# Reading a minibinder's interface with a Crinkler effector domain

The binder covers a largely polar surface made of loops, a short strand and a short helix. The target is a Crinkler effector protein N-terminal domain-containing protein from Glomeromycetes, and the binder is a helical protein of 92 residues.

Target sequence: MSVVISGTPIALFCLVRESKAPFKITLGRDNDVSDFKKIIKNEKPNDFAKIDIDNIKLWKLNEPVSSENIEELREITLQDNENVTLLIETNDIVDYWTEDQTPLKKSIHVIVELPGK

Starting binder: SPLLAADAAEEQLTERKIRQAYVMLGKFQAELRAVQAALAGGQGDPEALRRRIRVIRQQIAIKQRRIRYLRAKLPMIRMRMRMRMAHGDHNQ

Nothing here is measured: both the structures and the effects on binding are computed predictions. Each variant carries an edit to the binder and is compared with the reference, the best design so far, beginning with the starting binder.

## Helix 2 along the target

Q: Binder R66, in helix 2, lies against target N91 and D95 and forms salt bridges with D92 and D95. Does R66K improve complementarity at the interface?

A: No, predicted binding worsens, and the binder can no longer be placed reliably on the target. Lysine keeps the charge, so arginine's longer reach and broad, hydrogen-bonding guanidinium group probably matter too. The reference stays.

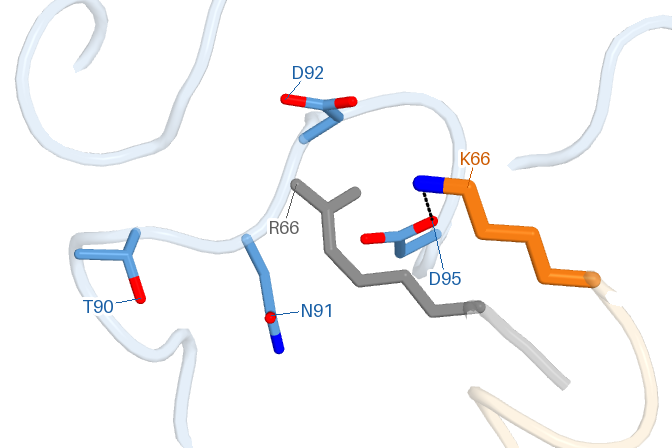
R66K beside target T90, N91, D92 and D95, with the old side chain gray, the new one orange and target residues blue. Throughout, dashed lines are the polar contacts of just the one model drawn; only those that persist from model to model count as bonds in the text.

Q: Binder Q59, in helix 2, hydrogen-bonds to the backbone of target L86. If I introduce Q59E, does binding go down?

A: Yes, it is predicted to drop, and the binder's position becomes uncertain. Glutamine's neutral amide can both donate and accept hydrogen bonds, which may suit this exposed backbone better than a charged group. The edit is set aside.

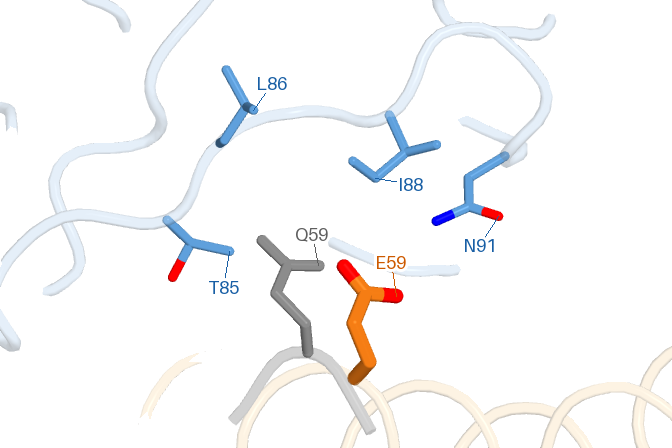
Q59E with target T85, L86, I88 and N91.

Q: Binder R65, in helix 2, hydrogen-bonds to the backbone of target D95. Is R65L beneficial, detrimental or neutral?

A: Detrimental, by prediction. No trustworthy arrangement of the complex emerges. Leucine's side chain cannot hydrogen-bond, and it may be a poor match for this polar spot. R65 stays.

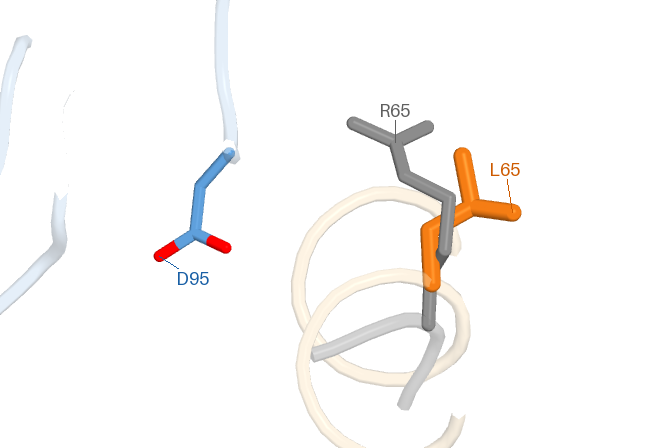
R65L near target D95.

## Helix 1 beside target I88

Q: Binder F28, in helix 1, rests against target I88. Does F28M make a better fit?

A: Yes, predicted binding improves, and this variant becomes the reference. M28 only grazes I88, so added contact does not explain the gain. A flexible side chain may be easier to accommodate here than a rigid ring.

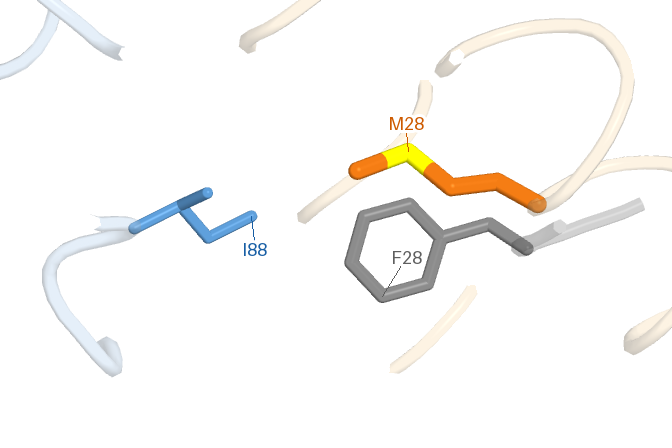
F28M next to target I88.

## Around target D92 and D95

Q: Binder Y69, in helix 2, leans on target V94. Does binding fall with Y69R?

A: No, it rises sharply in the prediction. R69 keeps the V94 contact and adds salt bridges with target D92 and D95, while binder K17 loses its bridge to D92. Arginine probably suits the spot because its long stem can lie against valine while its charged tip reaches the aspartates. The new reference carries F28M + Y69R.

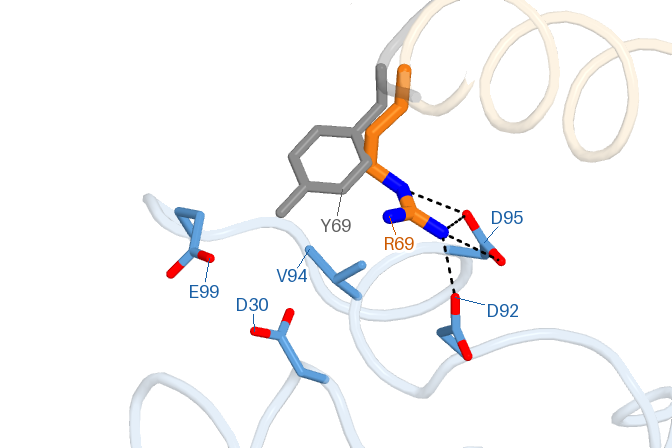
Y69R among target D30, D92, V94, D95 and E99.

Q: Binder R69 now pairs with target D92 and D95 and touches V94. Which label fits R69K: beneficial, detrimental or neutral?

A: Detrimental, as modelled. K69 forms neither salt bridge and only brushes V94. Binder R66 also loses a hydrogen bond to target N91, although binder R65 gains one to the D95 backbone. Positive charge alone seems insufficient without arginine's reach and shape, so R69 stays.

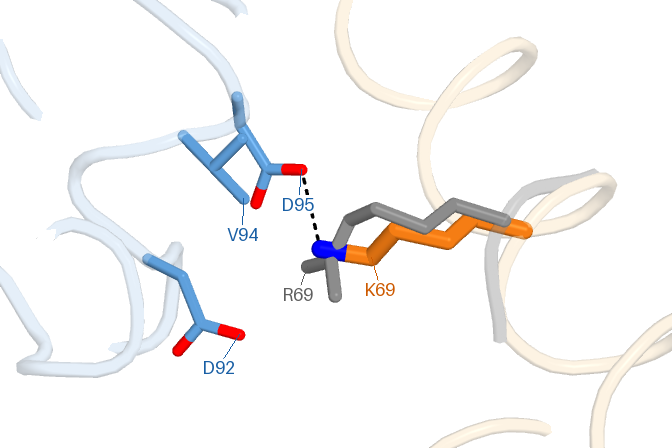
R69K with target D92, V94 and D95.

Q: Starting from the same R69, with its salt bridges and V94 contact, does R69N improve complementarity?

A: No, computed binding worsens. N69 still touches target V94 and hydrogen-bonds to D95, and binder R65 gains contacts with target D95 and T98. These apparently cannot replace the lost salt bridges, and the reference is unchanged.

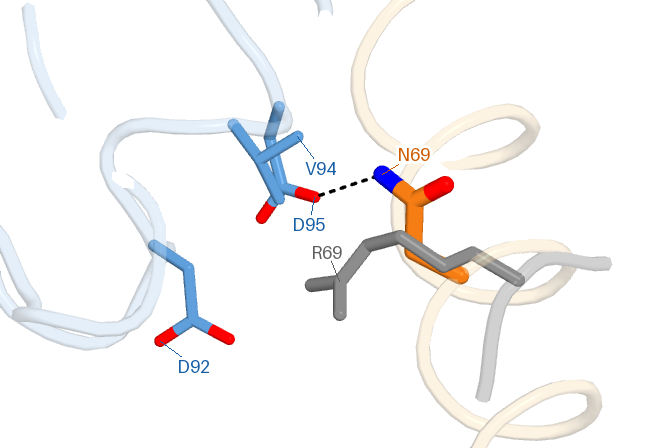
R69N with target D92, V94 and D95.

Q: In this reference, binder R66 hydrogen-bonds to target N91 and the T90 backbone, sits against N91 and D95, and pairs with D92 and D95. If I introduce R66L, does binding go down?

A: Yes, the predicted drop is large. L66 still lies against N91 and D95 but makes none of the polar links. New contacts from binder K63 to target T90 and from binder R69 to target D92 do not make up the loss. This suggests that the site needs arginine's polar tip as well as bulk, and R66 is kept.

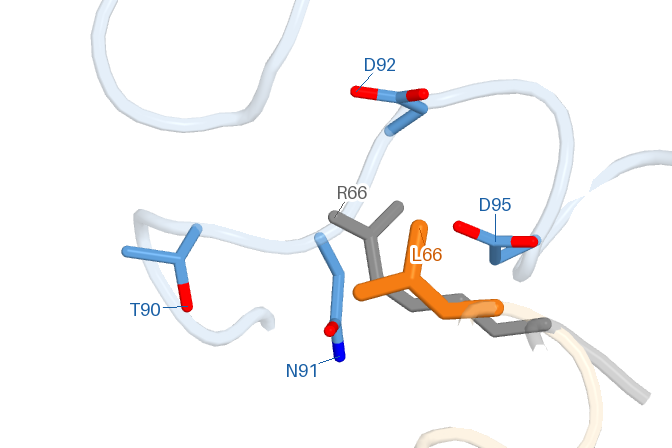
R66L with target T90, N91, D92 and D95.

Q: Binder R65 now makes only glancing contact with target D95. Would you call R65H beneficial, detrimental or neutral?

A: Neutral, in the prediction, so R65 stays. H65 has no lasting contact with the target. The contrast with R65L may reflect histidine's polarity, or a smaller role for this position now that R69 engages D95.

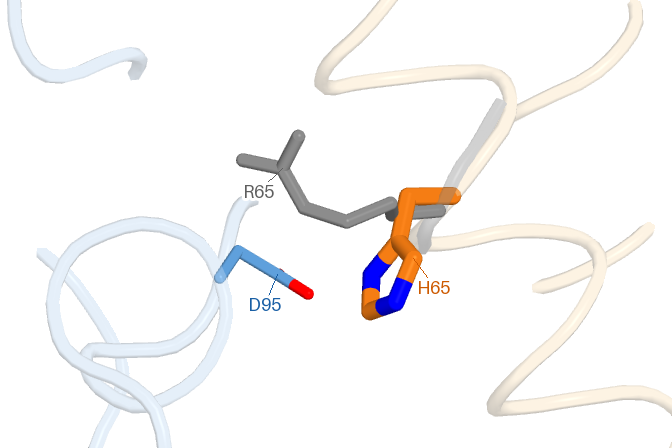
R65H near target D95.

Q: Binder R66 links to target T90, N91, D92 and D95. Does R66E complement this surface better?

A: No, predicted binding is far worse. E66 touches D95, bringing like charges together, and arginine's hydrogen bonds and salt bridges are gone. Repulsion probably adds to that loss, even though binder K17 regains target D92 and binder R65 bonds to the D95 backbone. The edit is discarded.

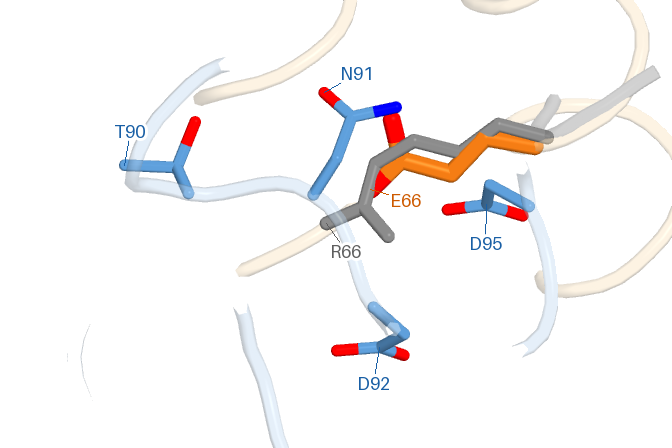
R66E with target T90, N91, D92 and D95.

## Across helices 1 and 2

Q: Binder Y22, in helix 1, makes no consistent contact with the target. Does Y22F lower binding?

A: No, it is expected to hold about steady. F22 is also out of contact, so the missing hydroxyl probably has little role in binding. Binder R66 loses its hydrogen bond to target N91 without an evident cost. The reference keeps Y22.

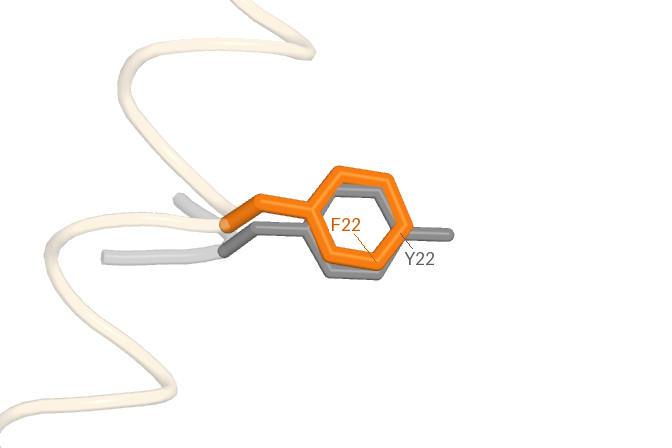
Y22F, with no target residue close enough to draw.

Q: Binder Q59 hydrogen-bonds to the backbone of target L86. Choose a label for Q59K: beneficial, detrimental or neutral.

A: Detrimental, as computed. K59 finds no regular partner, and added contacts from binder R65 to target D95 and binder R69 to target D92 do not compensate. Either charge fares worse here, which suggests that the neutral amide's backbone bond is what counts. Q59 stays.

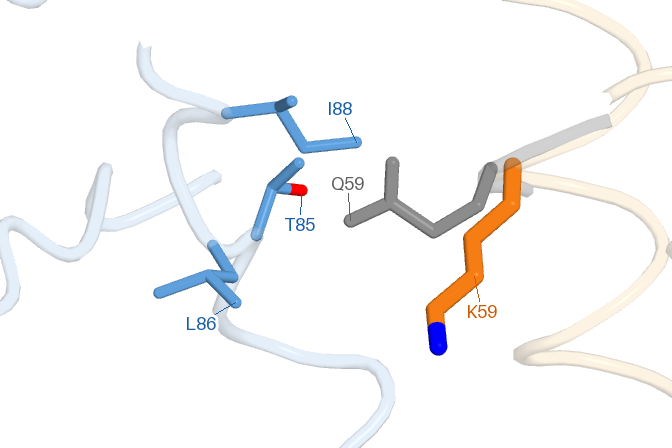
Q59K with target T85, L86 and I88.

Q: Binder G41, in helix 1, has no persistent target partner. Does G41A improve the fit?

A: No, predicted binding is essentially unchanged, and the edit is not kept. Alanine generally favors a helix more than glycine does, but A41 also stays clear of the target, which probably explains the lack of effect.

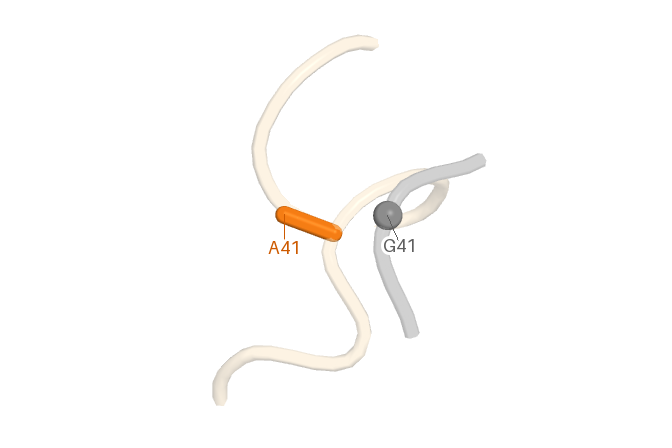
G41A, with no target residue near enough to show.

Q: Binder V55, in helix 2, nestles against target D80, N81 and E82. If I introduce V55E, does binding go down?

A: Yes, it falls steeply in the prediction, and the binder has no dependable placement. The likely cause is replacing a compact, uncharged side chain with a longer, negative one between acidic D80 and E82. V55 stays.

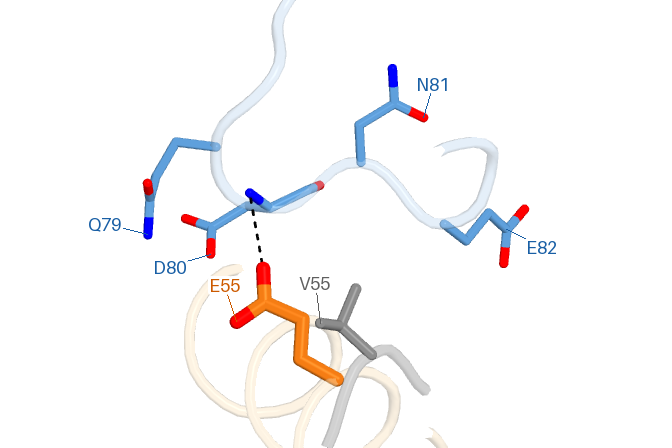
V55E with target Q79, D80, N81 and E82.

Q: Binder K63, in helix 2, hydrogen-bonds to target N91. Is K63T beneficial, detrimental or neutral?

A: Beneficial, according to the prediction. T63 has no stable contact with the target, so the contacts do not explain the gain. One possibility is that a shorter, uncharged residue eases crowding near binder R66. The reference now carries F28M + K63T + Y69R.

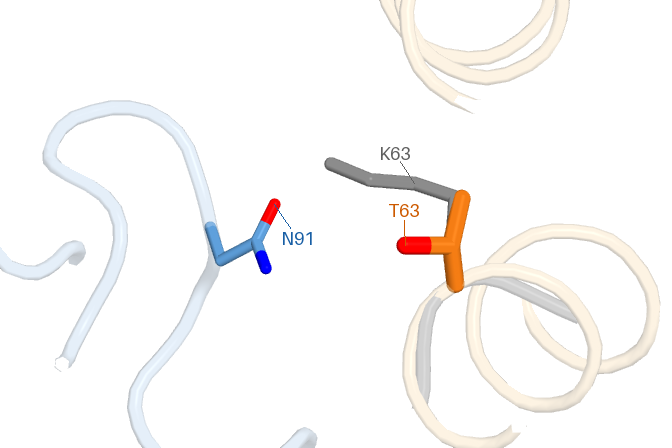
K63T near target N91.

## The target's loops from E82 to D92

Q: Binder R66 retains its links to target T90, N91, D92 and D95. Does R66G improve complementarity?

A: No, modelled binding worsens, so R66 stays. G66 only skims N91 and D95. Binder Q58 also loses its hold on target E82, while binder M24 comes against target T90. Removing the side chain erases the polar network and may let the helix shift.

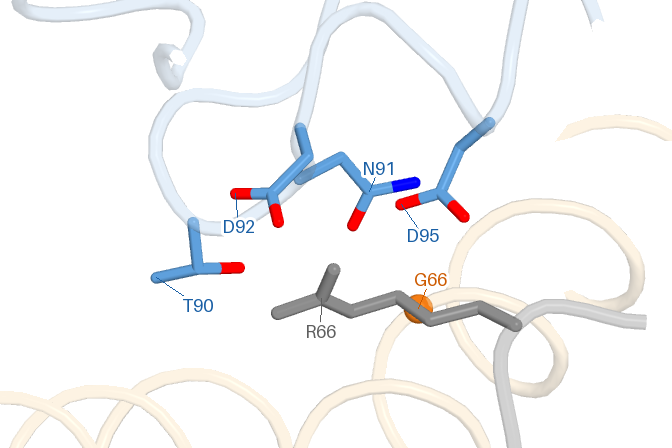
R66G with target T90, N91, D92 and D95.

Q: Binder R54, in helix 2, lies along target E82 and forms a salt bridge with it. Does R54K reduce binding?

A: No, it holds roughly steady in the prediction. K54 keeps both interactions, although binder V55 slips off E82. Unlike at positions 66 and 69, either positive residue seems adequate here. The reference keeps R54.

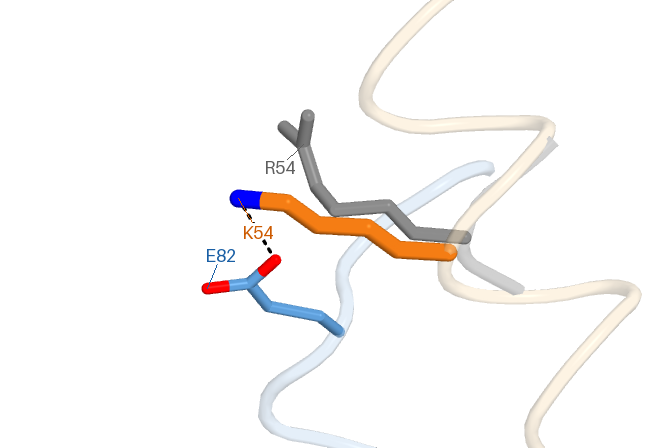
R54K next to target E82.

Q: Binder M24, in helix 1, lightly brushes target I88. Which describes M24L: beneficial, detrimental or neutral?

A: Neutral, by prediction, and M24 stays. L24 sits more fully against I88, but closer contact with this residue apparently adds little.

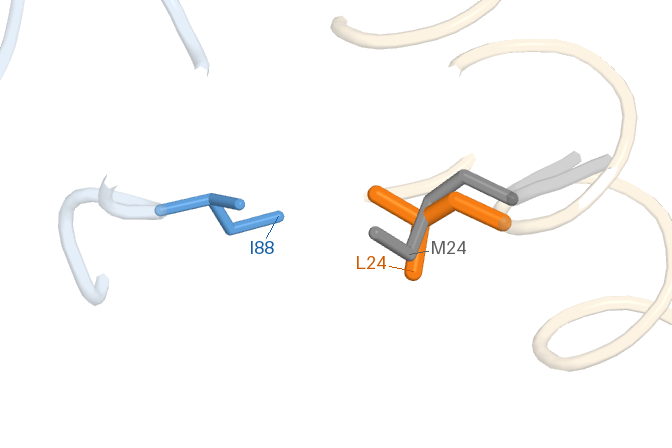
M24L next to target I88.

## What this target wants

The best design overall is F28M + K63T + Y69R. Its predicted binding is far better than the starting binder's, and its interface is modelled with confidence.

Final binder: SPLLAADAAEEQLTERKIRQAYVMLGKMQAELRAVQAALAGGQGDPEALRRRIRVIRQQIAITQRRIRRLRAKLPMIRMRMRMRMAHGDHNQ

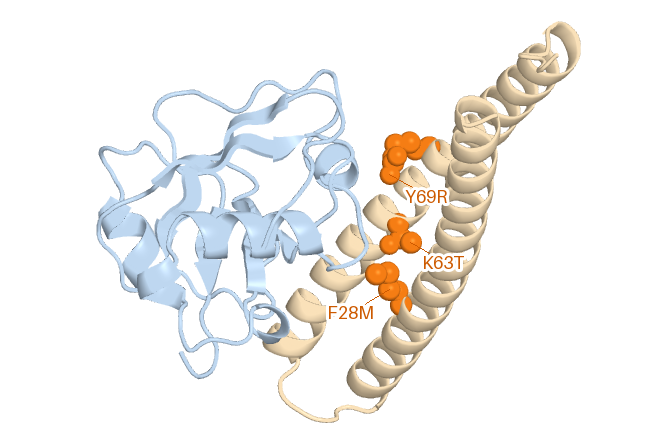
The final complex, with the target pale blue, the binder pale orange and the side chains that differ from the start as orange spheres.

The predictions favor an interface carried by helix 2, with arginines at binder positions 66 and 69 facing target D92 and D95. R66 also hydrogen-bonds to target T90 and N91, and R69 rests on V94. Along the same helix, they favor a neutral amide at 59 for the target's L86 backbone and a compact, uncharged residue at 55 against its D80–E82 loop. Either arginine or lysine serves at 54, opposite target E82.

The final model also has binder K17 paired with target D92, R52 against D80, Q58 bonded to the E82 backbone and I62 against Y96, though no variant tests these positions. Methionine at 28 and threonine at 63 are favored despite making little or no contact. The edits tried at 22, 24 and 41 make little difference, as does histidine at 65.

The predictions argue against replacing R66 or R69, even with lysine, and especially against leucine or glutamate at 66 and glutamate at 55. They also disfavor either charge at 59 and, at least in the starting binder, leucine at 65.